# Mutational analysis of a minibinder against a NifU domain protein

The target was the NIF system FeS cluster assembly NifU N-terminal domain-containing protein from Chloroflexus.

Target sequence: MFWPVVYSFPLSRHSLTPMTHLDIIDRLLDHYRRPRHYGELADAVTYTIGVPECSDTLTVYLRATPDRHLEALQFTGQGCSVSMGTASIVIEQLQGATLADLLALDEAAAVNIVGAEIMQARPRCATLVFSALKAAARLVDRPADR

Starting binder sequence: SRPRREFFNRLKRYAKKPEERQRLHAYQHVANAYGNAGAKNFPVLFTRVAGRAVEPMLSPETVERLQEAIDRAERGEVTEQEVEEAIDEAVKRQ

Structure prediction before any mutation:
Amino acid sequence: MFWPVVYSFPLSRHSLTPMTHLDIIDRLLDHYRRPRHYGELADAVTYTIGVPECSDTLTVYLRATPDRHLEALQFTGQGCSVSMGTASIVIEQLQGATLADLLALDEAAAVNIVGAEIMQARPRCATLVFSALKAAARLVDRPADR
Amino acid sequence: SRPRREFFNRLKRYAKKPEERQRLHAYQHVANAYGNAGAKNFPVLFTRVAGRAVEPMLSPETVERLQEAIDRAERGEVTEQEVEEAIDEAVKRQ
């Protein structure tokens, strides 16, 4: 293993080294190969979404407390490394978040995960998990079927 | 874009294990995204992506040699095409 590790940790809260393109790729592919919080979740609000132009599909599973905190957040799916890798990264980062945090997800958050180039080239893949999570969060606010 | 597509397809044909082909395909997919976006210095980035993708298939000594070649391409001392040929030959011989 001769892969250089090119990181510089900040010495203060004002100094950060941005991820390189290769760092972004490595994280996406690590999460694609070994997805976090992967699997079905019983008694959860679920939502399934796909990309019409390809076979990518993503199902999110969300359980919230009455005070609107996420108790559990998981996913299943199949698709390209961008969509599945991004889903894993986002869902890991949102553990312990609130429904309001899900509803606030936007393109800036996607760019922070995948970088501008991947967002430009594969916007639907990069934002698929955001669309699923927002839809699932909105379903929590709707009355249950009678 | 077509010559680079053929490059990864050749690497996949050299691969001996399904997980190697899967890794190459995943790296190719992301490399294509950077190319389509017009990433700055994409020819050098492409060689870095290719080198990372093949790393588990090669000896540590070969990986080090290829990384130096990629660095030289970034400095303009060799062409990216020469580096791509070196990667291809290294994987073919493994």

All structures and effects on binding were computed rather than measured.

## A26→E

A26, on the binder's second helix, lay against target L29 and Y32. The A26→E variant was predicted to bind far worse than the starting sequence, which remained the working design. No reliable complex emerged, leaving the cause unclear.

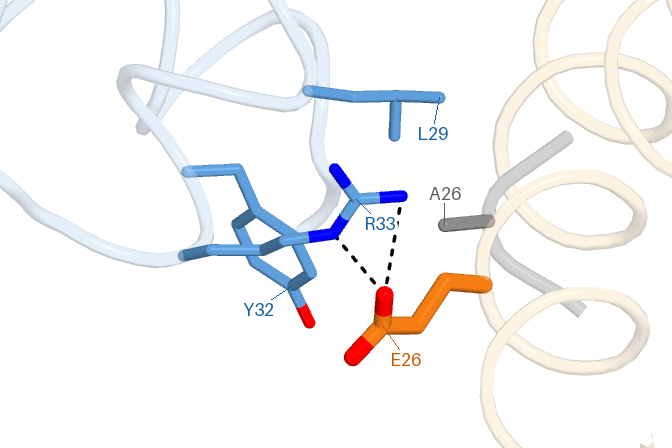
A26→E beside target L29, Y32 and R33, with the old side chain gray, the new one orange and target residues blue. Each close-up shows one of several predicted models, with close polar atoms joined by dashes; the text counts only contacts that most of the models share.

## A33→I

Further along that helix, A33 only grazed target E117, A121 and R122. Following A33→I, predicted binding was far stronger, and the variant became the working design. Isoleucine packed against target I118 and R122, probably filling space that alanine left empty. Binder V30 also reached target L29, while binder H29 and A37 lost their packing against C80 and Q120, respectively.

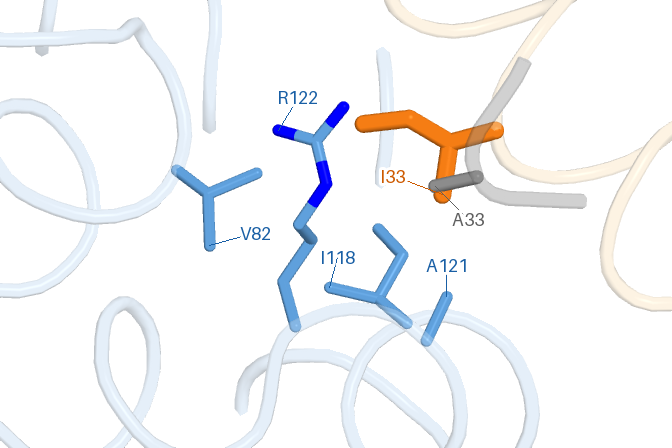
A33→I with target V82, I118, A121 and R122.

## Y27→F/R52→K

Binder Y27 rested on target I25 and L29 and hydrogen-bonded to D26; R52, on the third helix, touched target L22 and formed a salt bridge with that same aspartate. Together, Y27→F/R52→K left the binder with far lower predicted affinity and were discarded. No dependable pose was found. Removing the hydroxyl and the guanidinium may have disrupted recognition of target D26, although their effects were not separated.

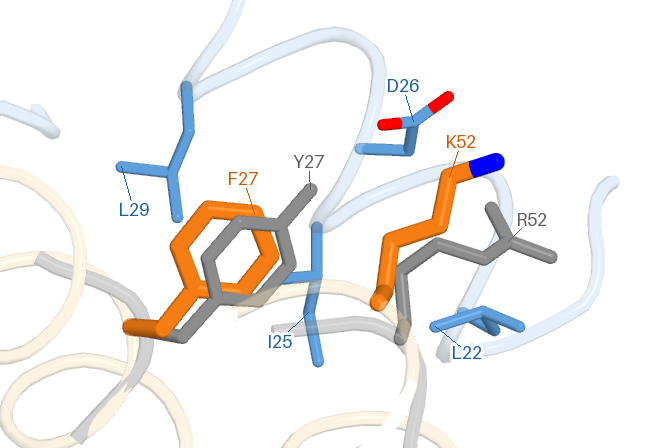
Y27→F/R52→K with target L22, I25, D26 and L29.

## Y34→L

Y34, on the binder's second helix, spanned target H21, I25, E117 and I118. Y34→L was classed as strongly affinity-reducing in the prediction, so tyrosine stayed. Leucine retained only I25 and I118, suggesting that the larger ring was needed to cover this patch across two target helices.

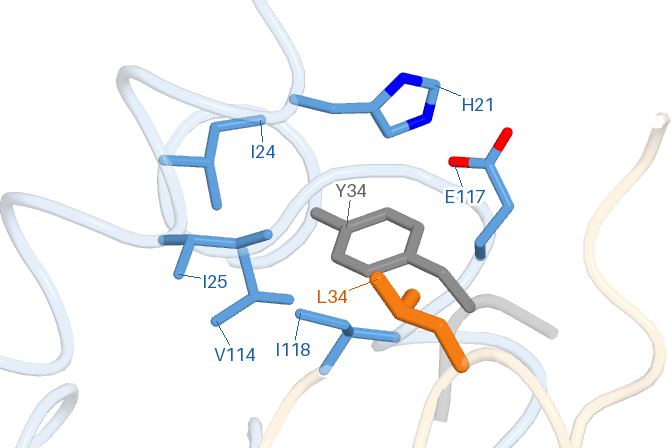
Y34→L with target H21, I25, E117 and I118.

## A26→E with I33 present

In the working design, binder A26 touched only target L29. Against the target, the A26→E variant was predicted to perform better, and it was carried forward. Glutamate packed against target L29, Y32 and R33 and formed a salt bridge with R33, while the backbone of binder A37 hydrogen-bonded to target Q120. Its longer reach probably helped. The contrast with the first variant suggested that this benefit depended on I33 anchoring the helix.

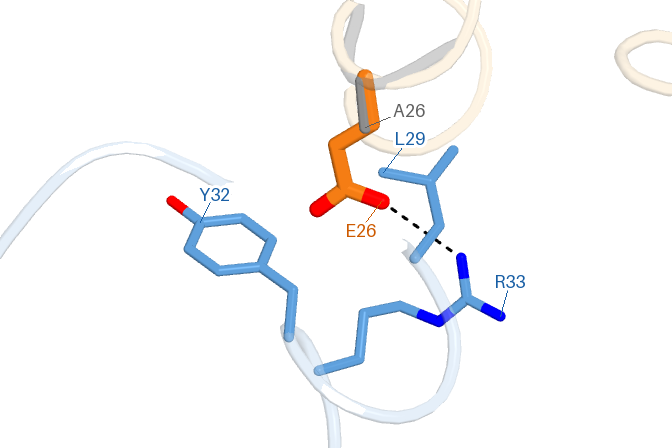
A26→E with target L29, Y32 and R33.

## Y27→N

Binder Y27 still contacted target I25, D26 and L29. The Y27→N variant bound far worse in the model and was dropped. It could not be placed reliably; asparagine, though able to hydrogen-bond, was probably too short and polar to replace the ring.

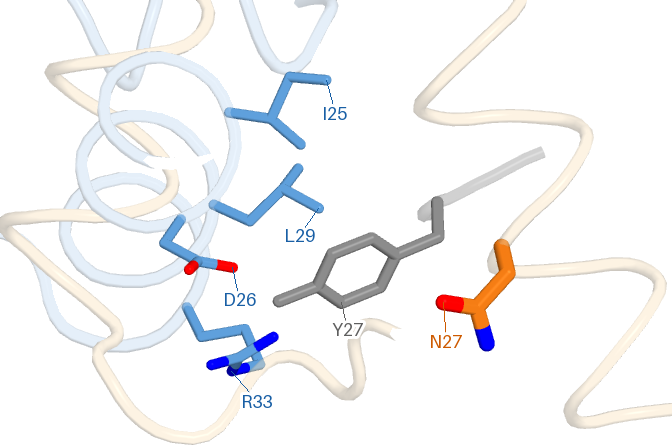
Y27→N overlaid on the working design's pose, with target I25, D26, L29 and R33.

## E26→Q

Binder E26 touched target L29 and Y32 and paired with R33. Following E26→Q, the target was expected to be bound about as well, and glutamate was retained. Glutamine kept the L29 and Y32 contacts, but the salt bridge and binder A37's hydrogen bond to target Q120 disappeared. Packing therefore seemed more important here than charge.

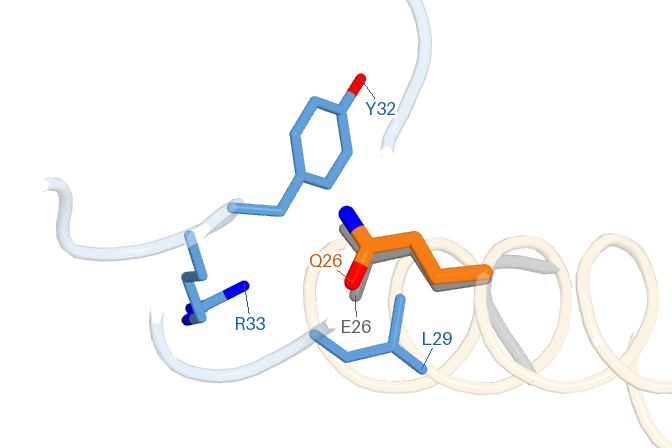
E26→Q with target L29, Y32 and R33.

## V30→L/N36→E

On the binder's second helix, V30 met target I25 and L29, while N36 had no stable partner. V30→L/N36→E left the binder with tighter predicted binding and entered the working design. Leucine added target L28, and glutamate formed a salt bridge with target R122; binder E26 ceased packing against target R33 but kept its salt bridge. Fuller hydrophobic packing, the new charge pair or both could have explained the gain.

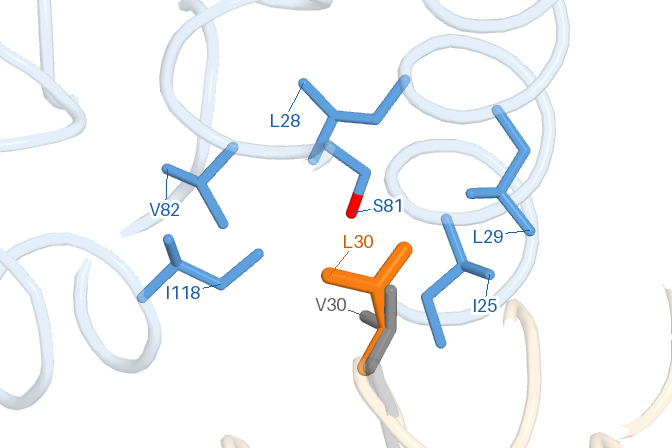
V30→L with target I25, L28, L29, S81, V82 and I118.

## H29→T/I33→Q

Binder H29 brushed target C80 and S81, and binder I33 sat against I118 and R122. The prediction marked H29→T/I33→Q as strongly affinity-reducing, and neither was kept. Threonine made no lasting contact, and glutamine only skimmed target V82 and I118. Binder Y34 and A37 also lost their hold on target E117 and Q120, respectively. Lost hydrophobic packing was a plausible cause, but either mutation could have contributed.

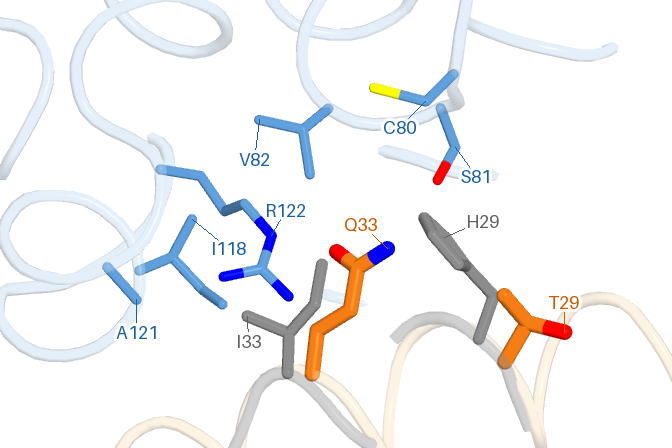
H29→T/I33→Q with target C80, S81, V82, I118 and R122.

## I33→D

I33→D changed only the binder residue seated on target I118 and R122. This variant performed far worse than the working design in the calculation and was set aside. No credible complex resulted, perhaps because a short, charged side chain was costly to bury beside I118.

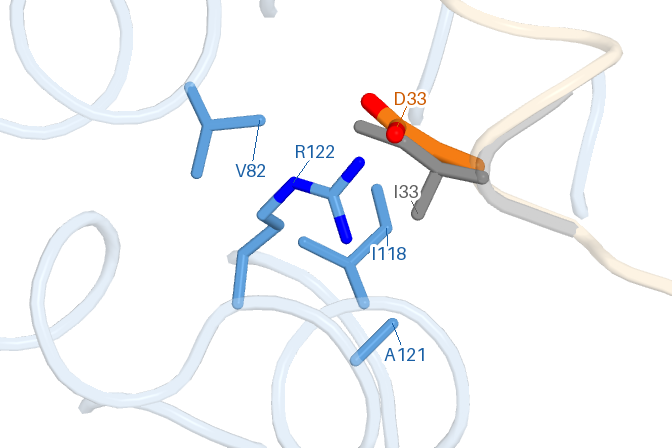
I33→D overlaid on the working design's pose, with target V82, I118, A121 and R122.

## Y27→R

Y27→R replaced the binder tyrosine that engaged target I25, D26 and L29. The variant was predicted to bind far worse and was rejected. Its pose was uncertain. Arginine could in principle have paired with D26, but probably could not reproduce the ring's fit on the neighboring hydrophobic residues.

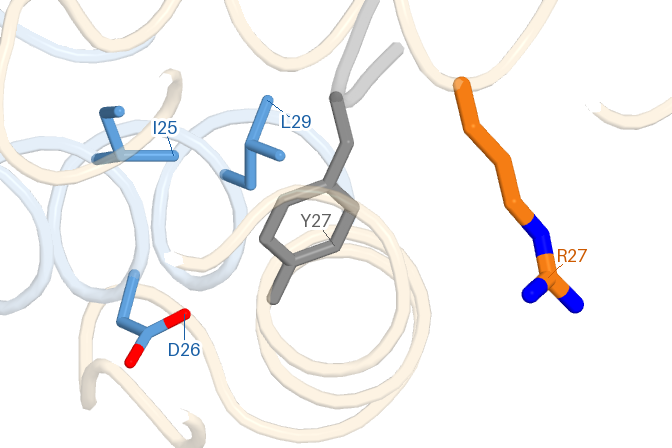
Y27→R overlaid on the working design's pose, with target I25, D26 and L29.

## Y34→S/R48→W

Binder Y34 covered target H21, I25, E117 and I118, whereas R48, on the third helix, scarcely reached target L22. Following Y34→S/R48→W, modelled binding was far weaker, and the working design stood. Serine merely grazed E117, and binder A37 lost its hydrogen bond. Tryptophan packed against target P18 and M19, while binder V44 and L45 reached P18 and binder A39 reached E117. These additions apparently could not replace the tyrosine's contacts, although neither mutation was tested alone.

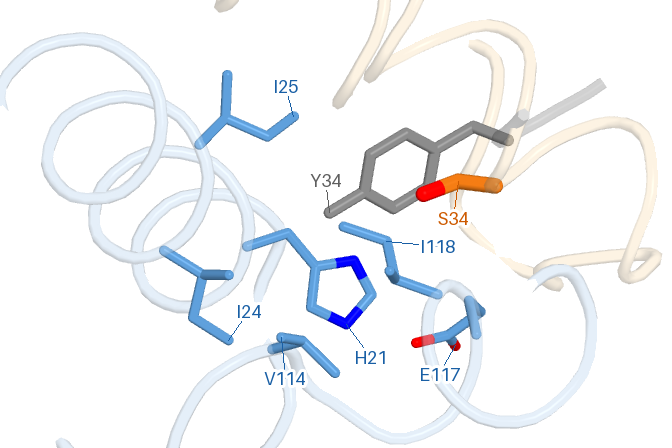
Y34→S with target H21, I25, E117 and I118.

## P3→R/T62→D

P3 and T62, on the binder's first and fourth helices, had no persistent target contacts. P3→R/T62→D left predicted binding about as tight and was not adopted. Neither new residue engaged the target, which probably explained the result, although binder L30 lost contact with target L28.

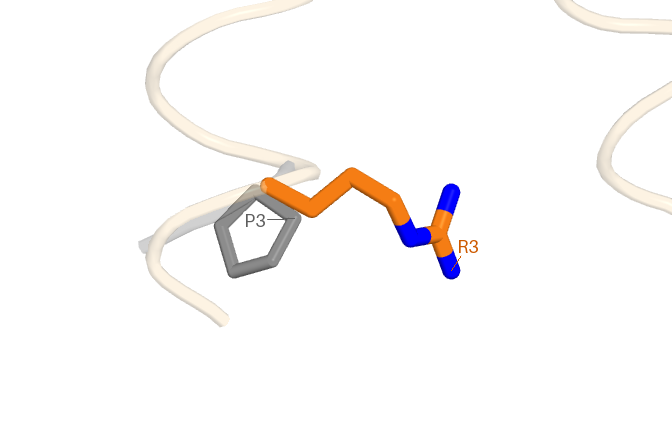
P3→R, with no target residue near enough to draw.

## Y14→R/Q67→E

Y14 and Q67, on those same binder helices, also lacked steady target partners. Y14→R/Q67→E was computed to be roughly affinity-neutral and was not retained. The replacements found no partners either, consistent with positions outside the interface.

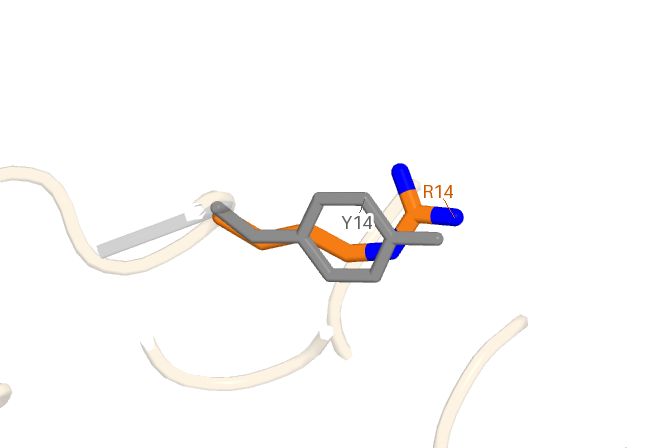
Y14→R, with no target residue within drawing range.

## Y27→R/E36→D

Binder Y27 contacted target I25, D26 and L29, while binder E36 paired with target R122. Against the target, Y27→R/E36→D was predicted to perform far worse and was discarded. No trustworthy pose emerged. Y27→R alone had produced such a loss, so the effect of shortening the acid remained unknown.

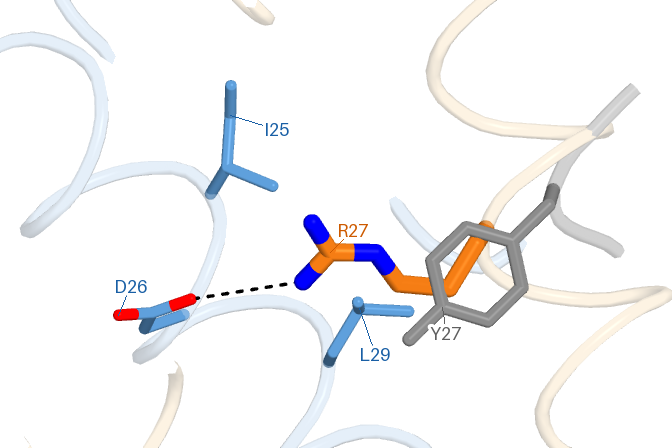
Y27→R with target I25, D26 and L29.

## R48→L

Binder R48 made only glancing contact with target L22. The R48→L variant was expected to bind about equally well, and arginine stayed. Leucine packed against target P18, M19 and L22; the contacts did not explain why this brought no benefit.

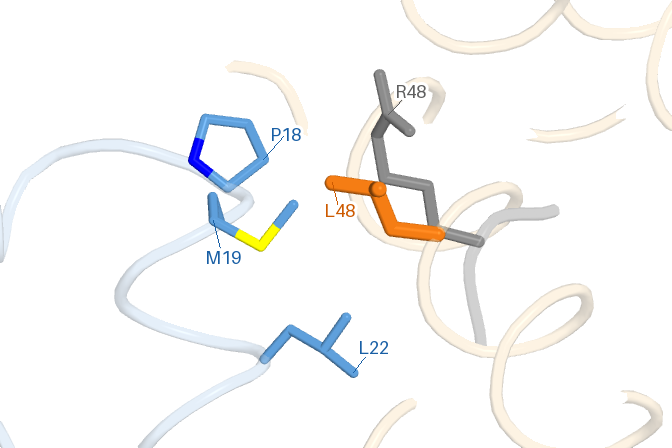
R48→L with target P18, M19 and L22.

## V49→K

V49, on the binder's third helix, lightly touched target L22 and I25. Following V49→K, predicted binding fell sharply, and valine was kept. The complex could not be modelled with confidence, possibly because a long, charged side chain fitted poorly beside these hydrophobic residues.

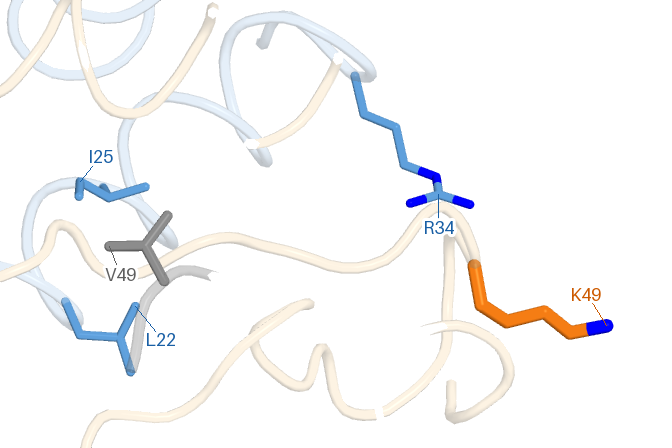
V49→K overlaid on the working design's pose, with target L22, I25 and R34.

## R52→S/T62→D

Binder R52 lay against target L22 and paired with D26, while binder T62 had no regular contact. R52→S/T62→D left the binder with much weaker predicted binding and was dropped. No reliable pose remained. Because T62→D had been tolerated alongside P3→R, losing the arginine's contacts was the likelier cause.

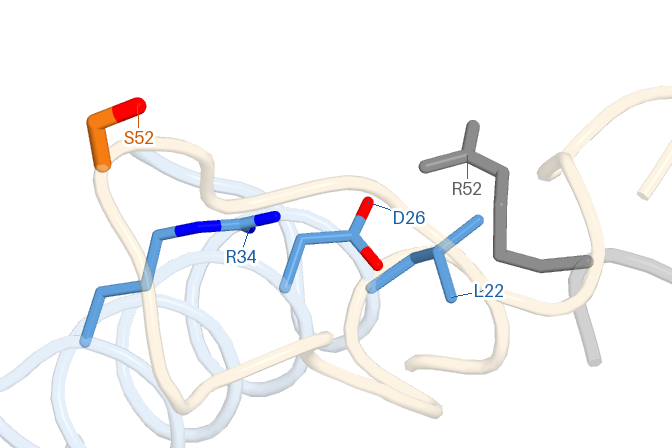
R52→S overlaid on the working design's pose, with target L22, D26 and R34.

## Y34→R/A37→N

Binder Y34 spanned target H21, I25, E117 and I118; binder A37 touched E117 and hydrogen-bonded through its backbone to Q120. Y34→R/A37→N was predicted to be strongly affinity-reducing and was rejected. Both new residues grazed target E117, with arginine also brushing A121, and the binder shifted. Its G35 and N41 gained hydrogen bonds to E117, but its E26, L30 and E36 lost target Y32, L28 and R122, respectively. The pair probably unseated the second helix.

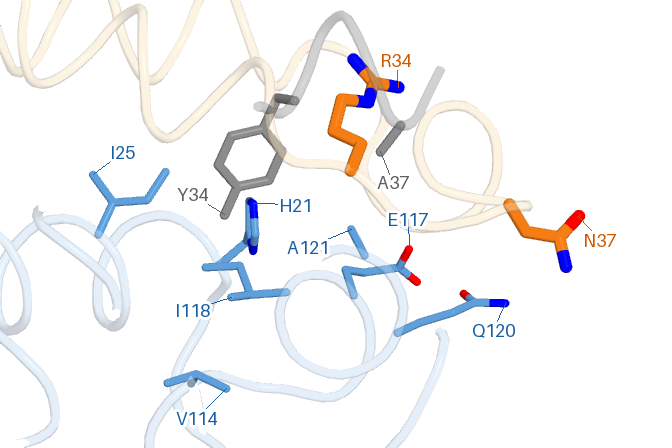
Y34→R/A37→N with target H21, I25, E117, I118, Q120 and A121.

## The final design and the target's preferences

The best design carried A26→E/V30→L/A33→I/N36→E and was predicted to bind far better than the start, with a confidently modelled interface.

Final sequence: SRPRREFFNRLKRYAKKPEERQRLHEYQHLANIYGEAGAKNFPVLFTRVAGRAVEPMLSPETVERLQEAIDRAERGEVTEQEVEEAIDEAVKRQ

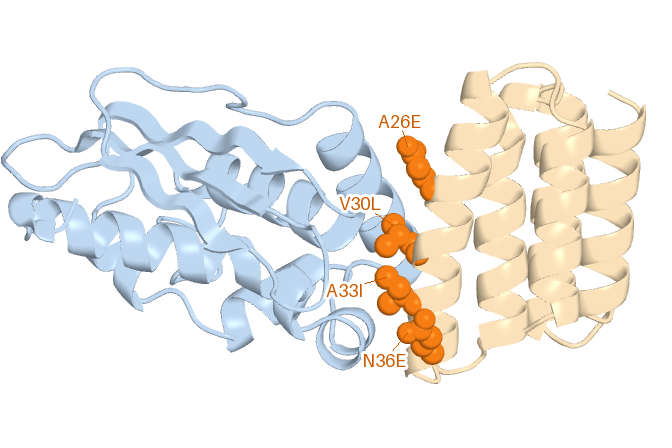
The final complex, with the target pale blue, the binder pale orange and side chains that differ from the start as orange spheres.

The predictions favored a binder whose second helix laid aromatic and hydrophobic side chains across target I25, L29 and I118: tyrosines at positions 27 and 34, isoleucine at 33 and leucine at 30, the last tested only together with E36. Around this core, binder Y27 and R52 engaged target D26, binder E36 paired with target R122, and binder A37 and L45 rested on target E117 and H21. Once I33 was present, position 26 did similarly well with glutamate or glutamine.

The predictions disfavored replacing either tyrosine, or introducing aspartate at 33 or lysine at 49, and both double mutants lacking R52 fared poorly. Extra packing from position 48 and the changes tried on the first and fourth helices offered no predicted advantage.